# Substitutions in a minibinder against a helix-turn-helix domain protein

The target was a helix-turn-helix domain protein from Methylobacteriaceae.

Target sequence: MAAETPNRIAELRKLKGMTQQALAEAVGSHWITISKLERGKLPLSFEWAEKLGKALGVGEFAVFKQNPSSHPIFVDGLISEGGKASYFSDGEGKEGFETYHVDLDLNRRGGTYWFVIDNDGFFPFFQTNDLIQVEWVSPKDPSLFLNRLCLVDTKYNIEDKGELRLGFVVNSSKRNLYNLNILSGAPIKNLELSGIGVVTMALFNPPVWNARSGRSEEPEA

Starting binder, 84 residues: GRRKLKRFTVRVLSAEELEPDDDGNPLYDFEFRAENEDTGEVQIVRAIAEDTGNAVDVYPENPKDTDVSVRQLDHIAFSYIHSQ

The starting site lay on target strands and loops. The binder's helix faced target Y87, Y113, W136 and D153, while its N-terminal loop ran past target L78, S86 and F88. All structures and outcomes here reflect computational prediction, not laboratory measurement. Each variant was made from the running best, initially the starting binder.

## 1. L5->E, S69->A

Binder L5 rested against target L78 and F88, while S69 only grazed the target's Y87–D90 segment. With L5->E and S69->A applied, binding was predicted to remain about the same, and neither was kept.

E5 retained target F88 but lost L78, and A69 met target S89. The L78 contact therefore appeared dispensable.

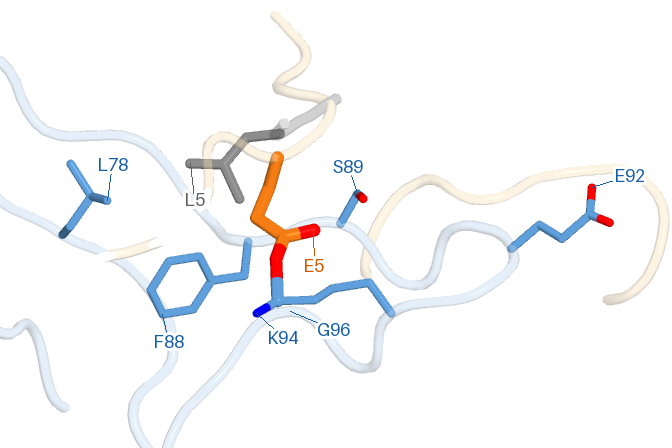
L5->E near target L78 and F88, with the old side chain gray, the new one orange and target residues blue. Dashes in these pictures mark polar contacts in a single prediction; the text counts only contacts that most of the models share.

## 2. L5->F, T9->K, Q72->V

Binder L5 touched target L78 and F88, strand residue T9 touched target K161, and helix residue Q72 touched target Y87. According to the model, these substitutions likely diminished binding greatly, and they were discarded.

No reliable pose emerged. Placing lysine near target K161 or disturbing the Y87 contact might have contributed.

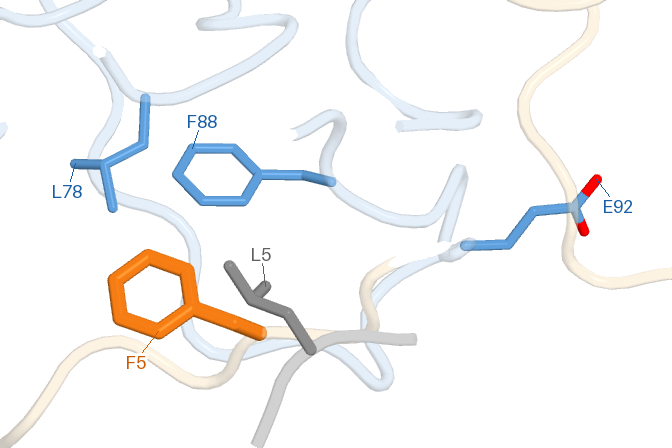
L5->F with target L78, F88 and E92.

## 3. R3->I, E50->Q, D74->V

Binder R3 hydrogen-bonded to the target E95 backbone, touched G96 and lay near the like-charged R212. Binder E50 had no stable contact, and D74 grazed target Y113. The variant gave approximate parity in predicted affinity and was not retained.

The new residues made marginal contact at most. Relief of charge repulsion may have offset the lost hydrogen bond.

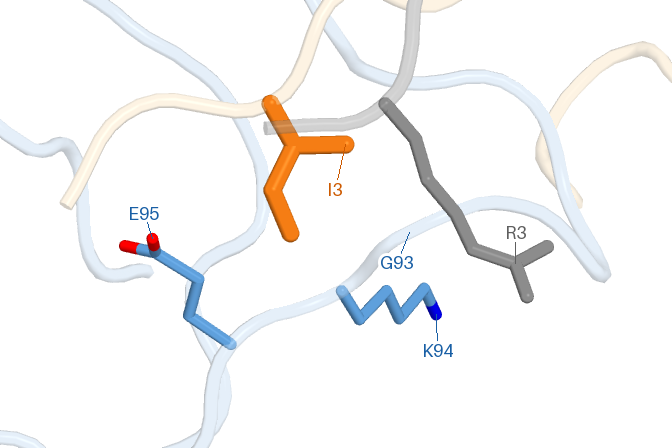
R3->I with target G93, K94 and E95, the old binder overlaid on the new pose.

## 4. R2->N, D74->E, Q84->F

Binder R2 formed a salt bridge with target D118, D74 skirted target Y113, and the Q84 backbone hydrogen-bonded to target K140. Predicted affinity came out about even with the running best, which stayed in place.

Both terminal interactions disappeared, and E74 remained peripheral. The chain ends thus seemed to contribute little.

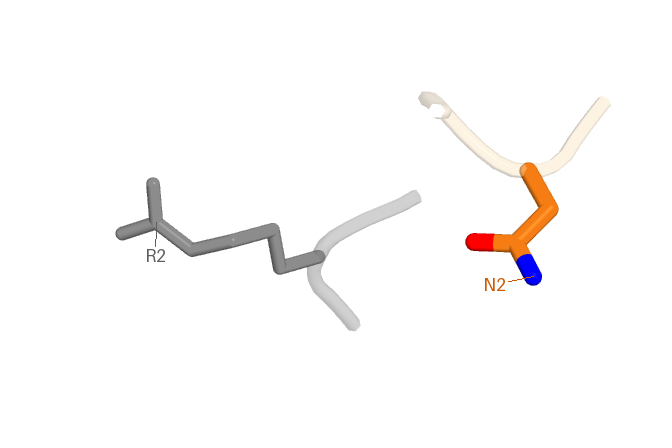
R2->N, the old binder overlaid on the new pose, with no target residue close enough to draw.

## 5. G1->S, S69->R, Q72->A

Binder G1 had no stable contact, S69 bordered target Y87–D90, and Q72 leaned on target Y87. The computed effect on binding was a large reduction, and the variant was dropped.

The binder could not be placed confidently. Arginine may have crowded the loop preceding the helix, or alanine may have left target Y87 unsupported.

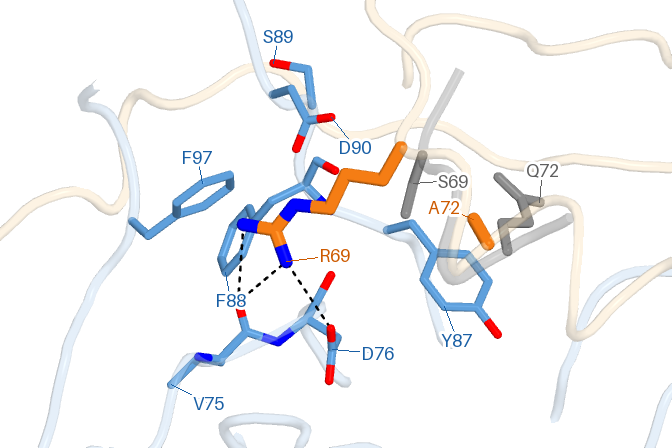
S69->R and Q72->A with target D76, Y87, F88 and D90.

## 6. R2->E, D57->K, H75->Y

Binder R2 paired with target D118, while D57 lacked a steady partner. Binder helix residue H75 hydrogen-bonded to target Y87 and D153 and nestled against Y113, W136 and L164. With these substitutions, binding was expected to weaken, so none was kept.

The pose shifted. Y75 touched target W136, L164 and G195 without histidine's hydrogen bonds, a plausible cost. Neither E2 nor K57 engaged firmly.

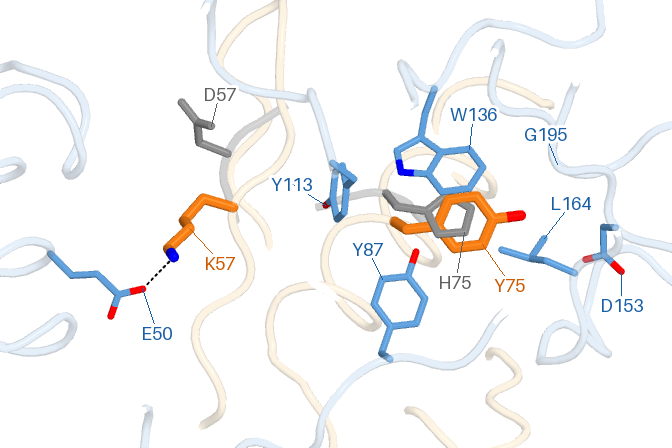
H75->Y and D57->K with target E50, Y87, W136 and D153.

## 7. K4->E, S69->N, R71->L

Binder K4 had no stable contact, and S69 only light ones. Helix residue R71 formed a salt bridge with target D76 and hydrogen bonds with T112 and Y113. The model indicated that the substitutions likely diminished binding severely, and they were rejected.

No dependable pose was obtained. Leucine cannot reproduce arginine's salt bridge, making R71->L a plausible but unisolated cause.

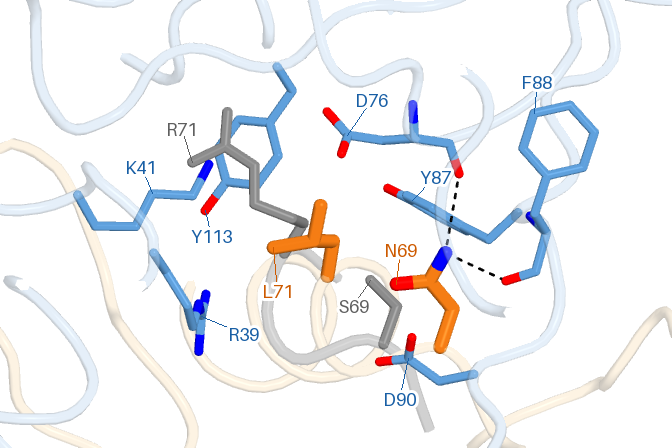
R71->L and S69->N with target D76, Y87, D90 and Y113.

## 8. R7->V, Y59->F

Binder loop residue R7 lay against target S86, and strand residue Y59 had no steady contact. The variant yielded a gain in predicted affinity and became the running best.

V7 still touched target S86, F59 had no stable partner, and binder R2 lost its salt bridge. These contacts did not explain the gain.

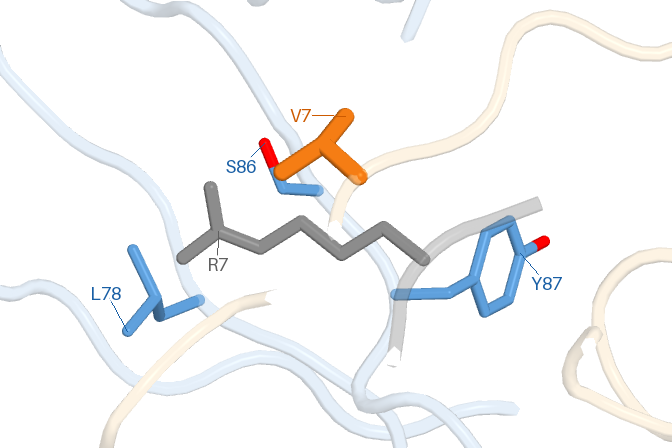
R7->V with target L78, S86 and Y87.

## 9. R11->F, D74->E, H82->R

Binder strand residue R11 touched target Y156. In the helix, D74 grazed target Y113 and the H82 backbone hydrogen-bonded to target S138. Predicted affinity came out ahead of the running best, and all three substitutions were carried forward.

F11 met target I158, R82 added packing against S138, and binder E35 paired with target K161. The new packing may have helped; D74->E seemed a less likely source, having also appeared in neutral variant 4.

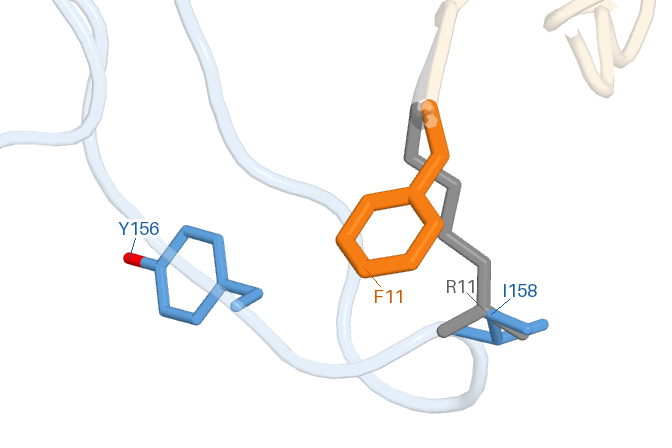
R11->F with target Y156 and I158.

## 10. F11->T, D67->E, H75->R

Binder F11 touched target I158, D67 shared a backbone hydrogen bond with target D90, and H75 bridged target Y87 and D153. The modelled effect on binding was a large reduction, leaving the running best unchanged.

T11 contacted target K155, and E67 preserved the backbone bond. R75 formed a salt bridge with target D153 but lost Y87, suggesting that complementary charge could not replace histidine's fit.

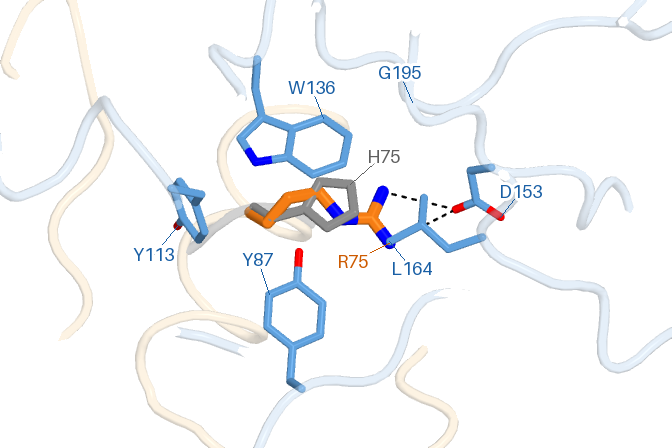
H75->R with target Y87, Y113, W136 and D153.

## 11. V70->P, H75->Q

The backbone of binder V70, at the helix start, hydrogen-bonded to target D90, and H75 bonded to target Y87 and D153. With both substitutions applied, binding was predicted to persist roughly unchanged, and the variant was not adopted.

P70 rested on target D90. Q75 reproduced the bonds to Y87 and D153, implying that these polar interactions mattered more than a ring.

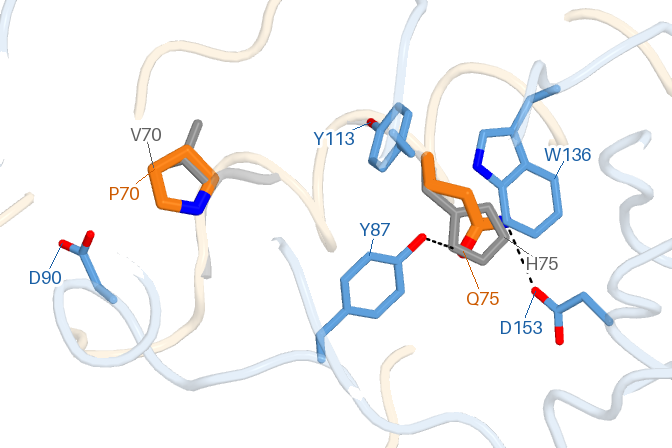
H75->Q and V70->P with target Y87, D90 and D153, the old binder overlaid on the new pose.

## 12. D67->E, S69->N, H75->F

Binder D67 bonded to the target D90 backbone, S69 lay loosely nearby, and H75 linked target Y87 and D153. By the model's account, this combination likely weakened binding greatly, and it was set aside.

N69 gained a hydrogen bond to the target F88 backbone, but E67 lost its bond to D90. F75 pressed a nonpolar ring against target D153, probably leaving that carboxylate poorly satisfied. Salt bridges to target K84 and K161 also disappeared.

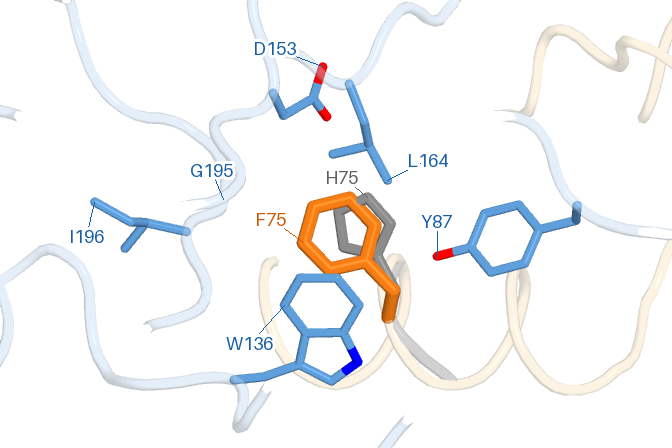
H75->F with target Y87, W136 and D153, the old binder overlaid on the new pose.

## 13. L13->K, H75->W

Binder strand residue L13 had no stable contact, whereas H75 hydrogen-bonded to target Y87 and D153. The variant showed a large loss of predicted affinity and was discarded.

K13 found no partner. W75 packed broadly, reaching target V134, L151 and I196, but lacked the hydrogen bonds. Added hydrophobic contact apparently could not compensate.

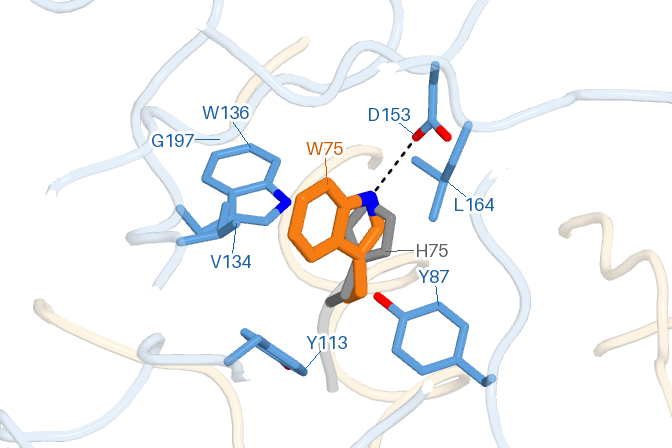
H75->W with target Y87, V134, W136 and D153.

## 14. G1->S, H75->Q, I76->K

Binder G1 lacked a steady contact, H75 bonded to target Y87 and D153, and neighbouring I76 only brushed D153. Computed affinity came out ahead, making this variant the running best.

Q75 maintained the hydrogen bonds, K76 formed a salt bridge with target D153, and S1 remained unengaged. Since H75->Q had appeared in neutral variant 11, the salt bridge was a plausible explanation, although I76->K was not tested alone.

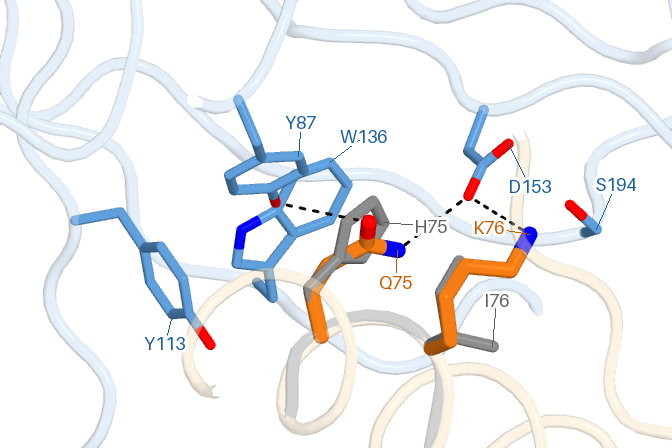
H75->Q and I76->K with target Y87, W136 and D153, the old binder overlaid on the new pose.

## 15. L5->F, F8->V, E50->D

In the running best, binder L5 touched target L78, F88 and G93, F8 grazed target S89, and E50 formed a salt bridge with target K36. The predicted effect on binding was a reduction, and the substitutions were not kept.

The pose shifted, with F5 against target L78, S86 and F88, and neither V8 nor D50 in steady contact. Aspartate may have been too short to reach K36, while phenylalanine may have displaced the loop. Salt bridges to target K84 and K161 were also lost.

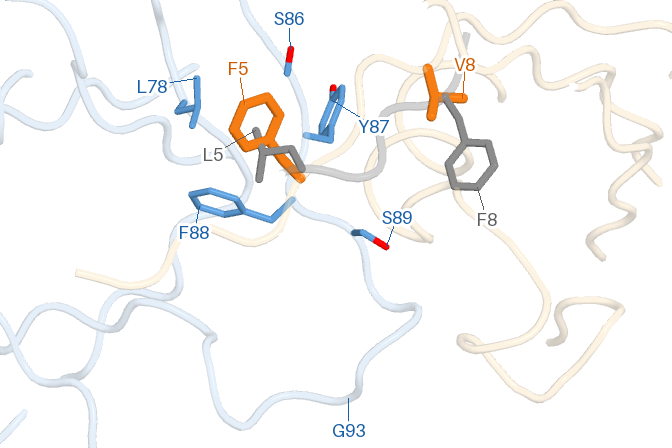
L5->F and F8->V with target L78, S86, F88 and S89.

## The best design and what the predictions favor

Variant 14 was best overall, with a confidently modelled interface and far better predicted binding than the start. It carried G1->S, R7->V, R11->F, Y59->F, D74->E, H75->Q, I76->K and H82->R.

Final binder sequence: SRRKLKVFTVFVLSAEELEPDDDGNPLYDFEFRAENEDTGEVQIVRAIAEDTGNAVDVFPENPKDTDVSVRQLEQKAFSYIRSQ

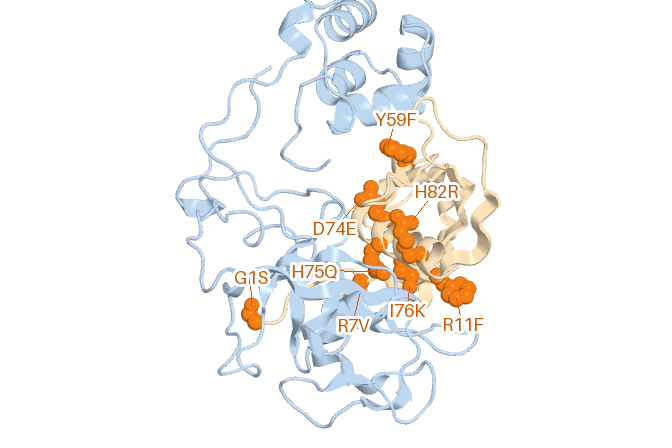
The final complex, with the target pale blue, the binder pale orange and side chains differing from the start as orange spheres.

The predictions favored a binder helix with well-matched polar groups: arginine at 71 against target D76, glutamine at 72 against Y87, histidine or glutamine at 75 bonding to Y87 and D153, and lysine at 76 beside D153. Binder F78 covered target W136 and V137, and R82 met target S138.

Around this helix, the favored design placed hydrophobic binder residues L5, V7 and F11 on target F88, S86 and Y156, respectively, and binder I48 and F59 on target W31. Acidic binder residues met basic target ones: D21 and E50 with K36, E35 with K161, E37 with K84, D57 with K41, and E74 with R39. The binder's termini tolerated change.

Because substitutions were always combined, individual preferences remained inferences. With that limit, the predictions argued against phenylalanine at binder position 5, larger residues at 69, nonpolar replacements at 71 or 72 and, most consistently, arginine or a large aromatic side chain at 75.